The target was a SpoIIAA-like protein from Reichenbachiella.

Target sequence: MSVEIISYKDISIIYTNLSGLAKEEGFEVLQEAVDVISQYPPKSVYSLINVEGIKINSAFIDEIKRVGKSNAPYVKGTAAVGLTSMTKLIARTMIKFTGRKAELFDTVEDAKEWLYLVHMGEK

Starting nanobody, numbered sequentially along the chain: QWQLVESGGGLVQAGGSLRLSCTASGRITSNDRFGWYRQTAGNEREWVAFIDIGDIPYYADSVKGRFTISRDNAKNTVYLQMNSLKPEDTAVYYCARHEVSRSTYNHEDYWGQGTPVTVSS

A model of the two together, with the target as the first chain:
Amino acid sequence: MSVEIISYKDISIIYTNLSGLAKEEGFEVLQEAVDVISQYPPKSVYSLINVEGIKINSAFIDEIKRVGKSNAPYVKGTAAVGLTSMTKLIARTMIKFTGRKAELFDTVEDAKEWLYLVHMGEK
Amino acid sequence: QWQLVESGGGLVQAGGSLRLSCTASGRITSNDRFGWYRQTAGNEREWVAFIDIGDIPYYADSVKGRFTISRDNAKNTVYLQMNSLKPEDTAVYYCARHEVSRSTYNHEDYWGQGTPVTVSS
């Protein structure tokens, strides 16, 4: 299962692992994440997405925008891993214009810690 | 097939406390997710509290600081400790088990029968 609920310190993190998936499978996993996140109370979710090895094209960007809009009422913070230098620039631009609490990391471990700091009000 | 049985409801004066129990027929682990809900006549069920995998708790704003959700896996039981009760807490309280699903259309939630709570002024 590519959507997992991880207990990290005293928070739940919804981990969406897209690494190694074909386009169609990736879209299915993104929708599964929407469905899981919607089971949570408003403004309570810490989301971590791994896009390692995914080709980021306009269709994927459009799907990420759609999913992000659906998740927005539930999410307090979003961390992403698996982006290249070029795709990090695109992602930072999207974060800036949406105003969402989101950040990019090189490792899953750093992403988890950042989400915990968001929980603690330090980020 | 899972069965859930709520107990511990009753009549209590405002400012009092009750502890609700939800006992499962199946084995509970830290990978199970449970919620407490309440319902008054003519209204939809209202979410009250939720305990996630790893025992991470969540609360509705109306009960934060007054209610505590917990579980004891050895006893197959989830609890709702309700303190500083108010007349508006009067409702039938339901326990539910929520399964992680690949789809929102796959409703594998299991519900108890409910236990009534009345808080008098």

All structures and outcomes here came from prediction rather than measurement.

The first step was Y58L, in the binder's CDR2. Y58 hydrogen-bonded to target S12 and lay against target Y40, P41 and S44. The predicted affinity showed a large decline from the running best, which remained the starting design. The variant could not be placed on the target with confidence. Leucine has neither a hydroxyl nor a flat ring, and either loss could have mattered.

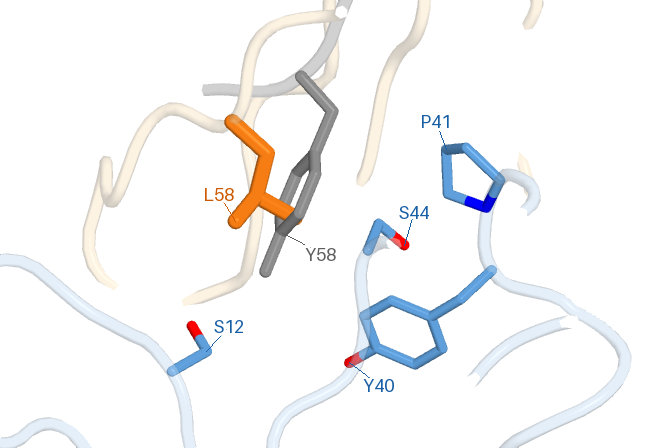
Y58L beside target S12, Y40, P41 and S44, with the old side chain gray, the new one orange and target residues blue. Throughout, dashed lines are the polar contacts of just the one model drawn; the discussion ignores those that don't recur across predictions.

The second step, H107Y, changed a CDR3 histidine that had no consistent contact with the target. Judged against the running best, it conferred essentially no change in predicted binding and was not kept. The tyrosine reached D35 and V36 on the target, while binder R102 moved from target E32 to M1. Extra contact here apparently brought no net benefit.

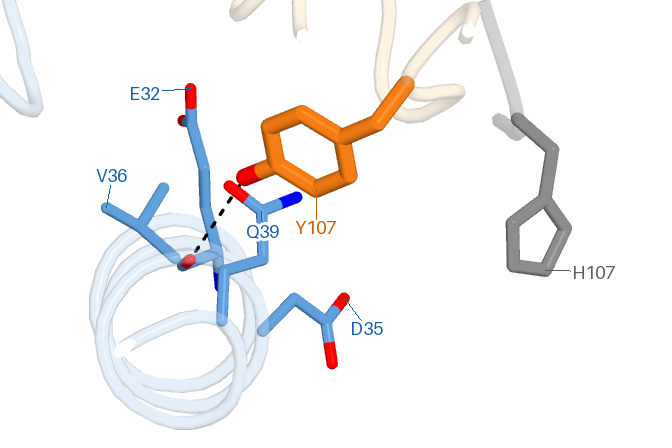
H107Y near target E32, D35, V36 and Q39, with the old binder laid onto the new pose.

Next came I53L in CDR2, where the isoleucine rested against I5 on a target strand. According to the prediction, the variant bound worse than the running best, and it was dropped. No reliable binding arrangement emerged. The two side chains are equal in size and similarly hydrophobic, so the position of the branch probably mattered.

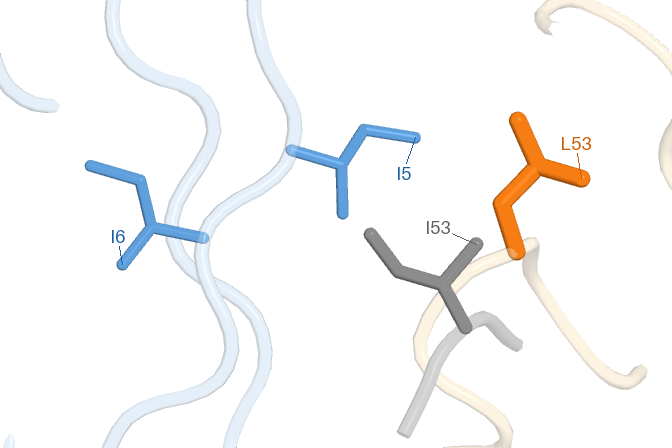
I53L beside target I5 and I6.

Y58W returned to the CDR2 tyrosine that touched target Y40, P41 and S44 and hydrogen-bonded to S12. The modelled complex was likely far looser than with the running best, so Y58 stayed. The variant's placement was uncertain. Taken with Y58L, this suggested that neither hydrophobicity nor aromaticity was enough, and that the site suited tyrosine's size or its hydroxyl.

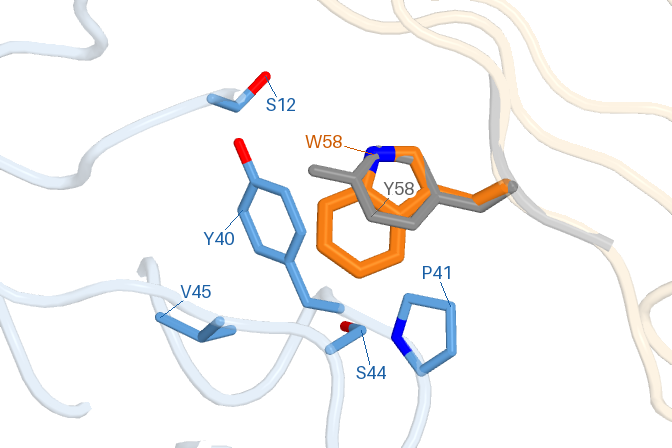
Y58W laid onto the earlier design's pose, with target S12, Y40, P41, S44 and V45.

T104S removed a methyl group from a CDR3 residue with no lasting hold on the target. It did essentially nothing to predicted binding relative to the running best, and was not carried forward. The serine did not engage the target either. Binder R102 lost its contact with target E32, which hinted that this contact contributed little.

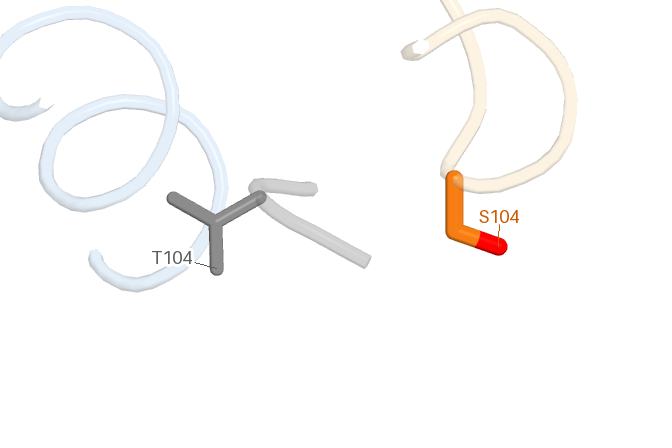
T104S with the old binder laid onto the new pose and no target residue close enough to draw.

I56L altered the CDR2 isoleucine that sat against target D10 and I11, where a loop meets a strand. The computed affinity trailed that of the running best by a wide margin, and the substitution was discarded. There was no dependable model of the complex. Isoleucine branches nearer the backbone than leucine, which may have mattered for the fit or for the shape of CDR2.

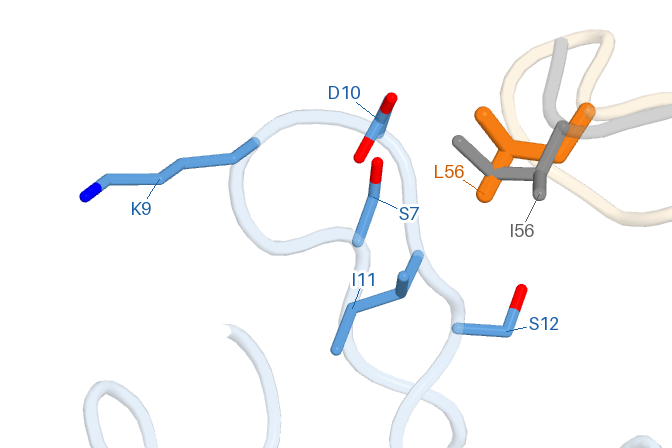
I56L with target S7, K9, D10, I11 and S12.

I56Y put an aromatic ring in place of the same isoleucine next to target D10 and I11. Predicted affinity declined steeply from the running best, and I56 was retained. This variant also lacked a convincing placement. Since both an isomer and a larger residue fared badly, the position seemed to depend on isoleucine's particular shape.

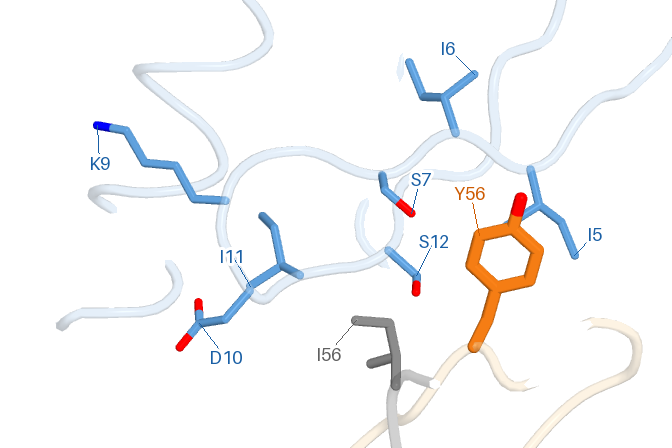
I56Y with target I5, I6, S7 and K9 through S12.

F50V shortened the CDR2 residue whose ring lay against target Y40. Judged against the running best, it conferred greatly diminished binding in the prediction and was set aside. Where the variant would sit was unclear. Valine was probably too short to replace the contact between the aromatic rings.

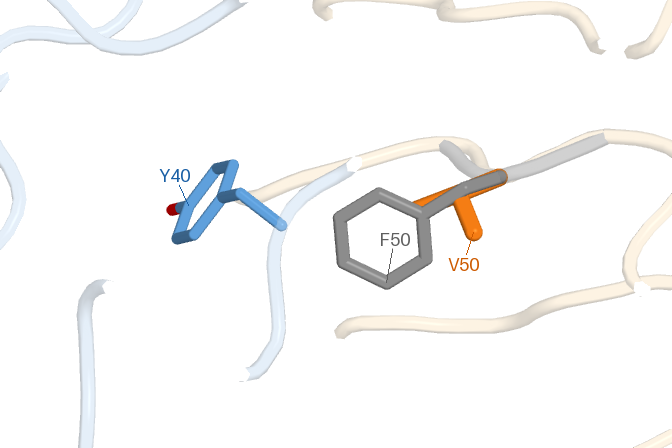
F50V laid onto the earlier design's pose, beside target Y40.

V100I added a carbon to a CDR3 side chain in contact with target I5. According to the prediction, the variant bound about as well as the running best, which was still the starting design and remained so. Isoleucine touched target I5 just as valine had, suggesting room for the extra carbon but little to gain from it.

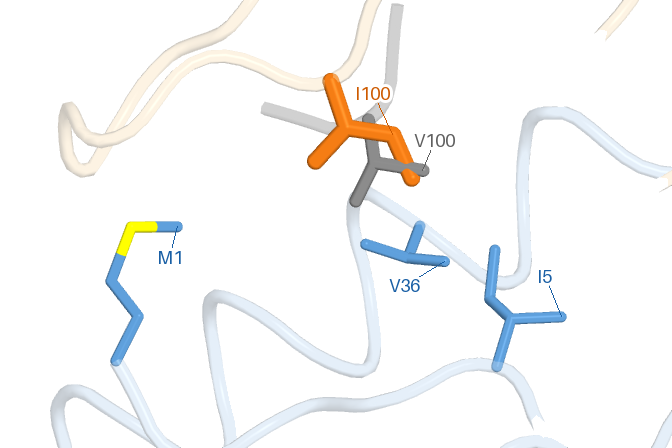
V100I with target M1, I5 and V36.

R33M replaced a CDR1 arginine that leaned on target I5 and hydrogen-bonded to Q39 in the target's helix. The modelled complex was likely much tighter than with the running best, and this variant took its place. Methionine settled against target Q39 and Y40, and binder F50 extended its contacts to target Q39 and P41. Binder Y58 lost target P41, and binder R102 lost target E32. A flexible, uncharged side chain probably suited the surface around Y40 better than arginine, whose charge is costly to bury.

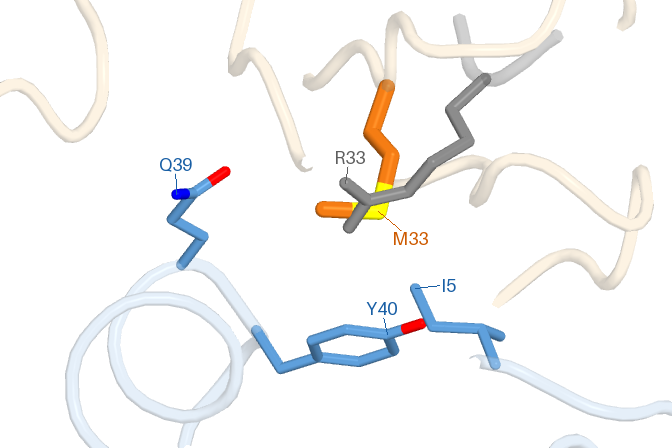
R33M with target I5, Q39 and Y40.

With R33M in place, H107Y was tried again, the CDR3 histidine still making no regular contact. Its predicted effect relative to the running best was to reduce binding, so it was left out. The tyrosine only grazed target Q39, and the contacts did not explain the decline.

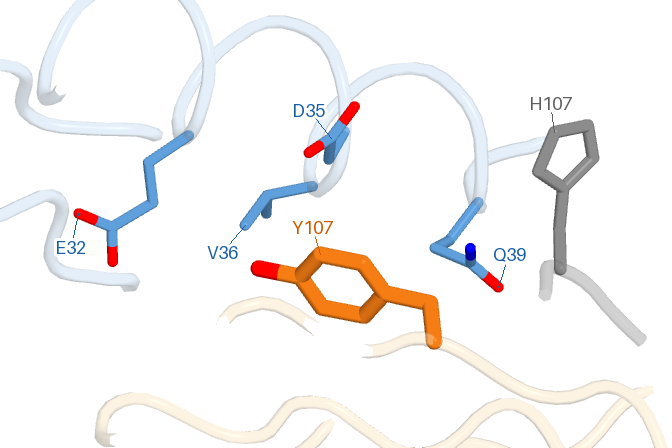
H107Y beside target E32, D35, V36 and Q39, with the old binder superimposed on the new pose.

G54N gave a side chain to a CDR2 glycine that only brushed target S7. The expected affinity exceeded that of the running best, and G54N was carried forward with R33M. The asparagine lay against target S7 and hydrogen-bonded to the backbone of target I5 and to target S12. An amide can both donate and accept hydrogen bonds, which likely let it fasten CDR2 to these strands.

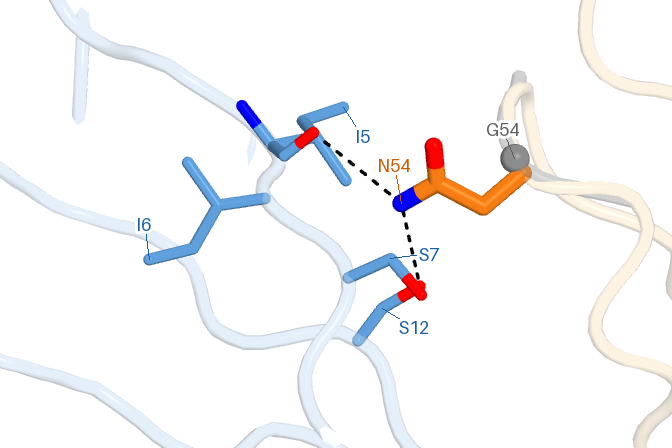
G54N with target I5, I6, S7 and S12.

F50L exchanged the CDR2 phenylalanine that now spanned target Q39, Y40 and P41. The computed affinity declined from the running best, and F50 stayed. Leucine kept only the P41 contact. Binder Y58 regained target P41 and binder V100 reached target V36, but these apparently did not compensate. As with valine, an aliphatic side chain seemed unable to cover the surface that the ring did.

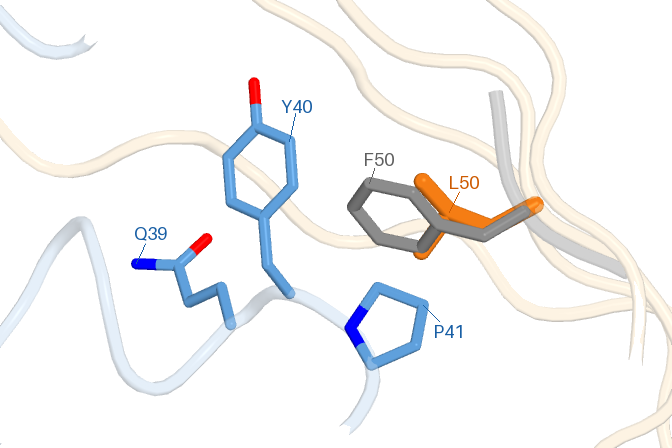
F50L beside target Q39, Y40 and P41.

D52K reversed the charge of a CDR2 aspartate that hydrogen-bonded to target S12 and Y40 and also rested against Y40. Judged against the running best, it conferred sharply diminished predicted binding and was rejected. No trustworthy arrangement of the complex was found. Lysine is longer and its charged amine cannot accept hydrogen bonds, so it probably could not stand in for the carboxylate between the target's hydroxyls.

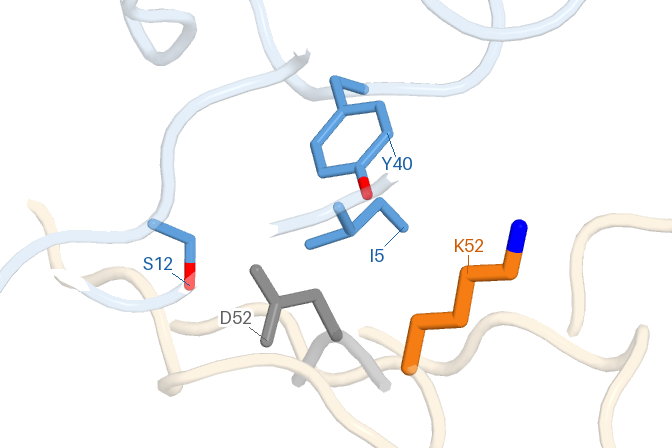
D52K with target I5, S12 and Y40.

H98K changed a CDR3 histidine lying against target Q39. According to the prediction, the variant bound much as the running best did, and it was not adopted. Lysine made only glancing contact with Q39, which suggested that the histidine's packing there was worth little.

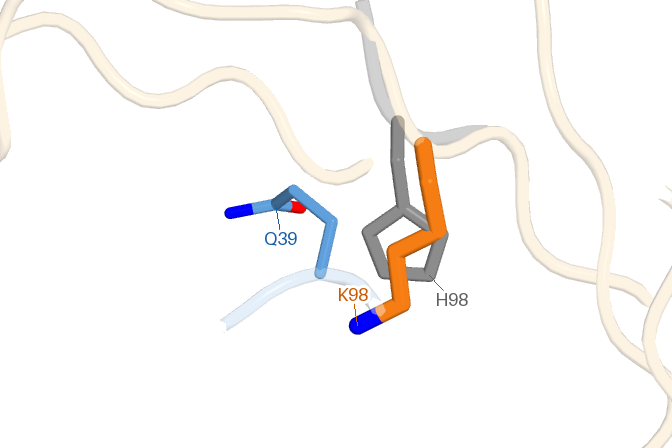
H98K beside target Q39.

H107Y was then made in the design carrying R33M and G54N, where H107 again had no stable partner on the target. The modelled complex was likely about as tight as with the running best, so histidine stayed. This time the tyrosine rested against target Q39, seemingly too peripheral a contact to help.

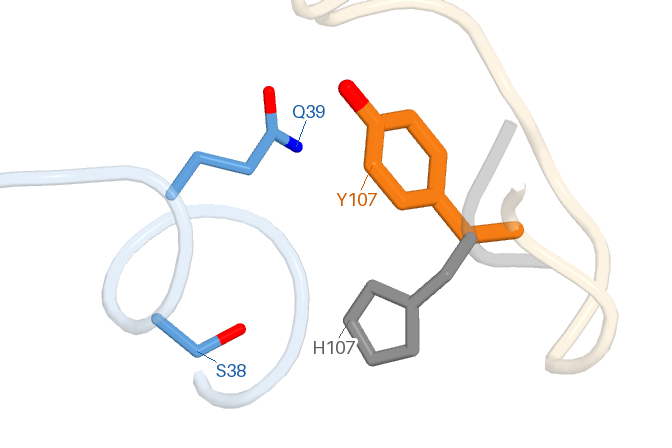
H107Y with target S38 and Q39.

The best design overall carried R33M and G54N. It was predicted to bind far better than the starting nanobody, and its interface was modelled with confidence.

Final sequence: QWQLVESGGGLVQAGGSLRLSCTASGRITSNDMFGWYRQTAGNEREWVAFIDINDIPYYADSVKGRFTISRDNAKNTVYLQMNSLKPEDTAVYYCARHEVSRSTYNHEDYWGQGTPVTVSS

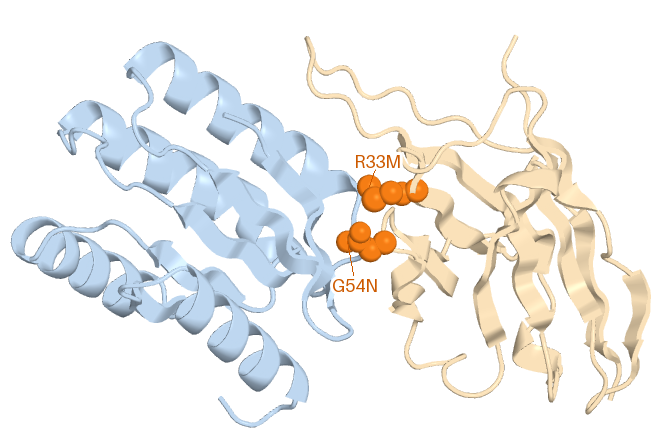
The whole final complex, with the target pale blue, the binder pale orange and the side chains changed by R33M and G54N as orange spheres.

The predictions favored a binder that used CDR2, helped by position 33 of CDR1, to engage neighboring patches of the target. At target Q39, Y40 and P41, they favored uncharged packing: methionine over arginine at binder position 33, a phenylalanine ring at 50 and tyrosine at 58. Framework W47 also touched target P41 but was never varied. Along the target's strands, from I5 to S12, they favored short polar side chains for hydrogen bonding, namely aspartate at binder position 52 and asparagine at 54, together with isoleucines at 53 and 56.

The substitutions to avoid, by the same predictions, were valine or leucine at 50, lysine at 52, leucine at 53, leucine or tyrosine at 56, and leucine or tryptophan at 58. Even conservative exchanges were costly in CDR2, so shape appeared to matter as well as hydrophobicity. CDR3 tolerated the changes at 98, 100 and 104 without benefit, and tyrosine at 107 was neutral or harmful depending on the background, even though it could reach the target's helix.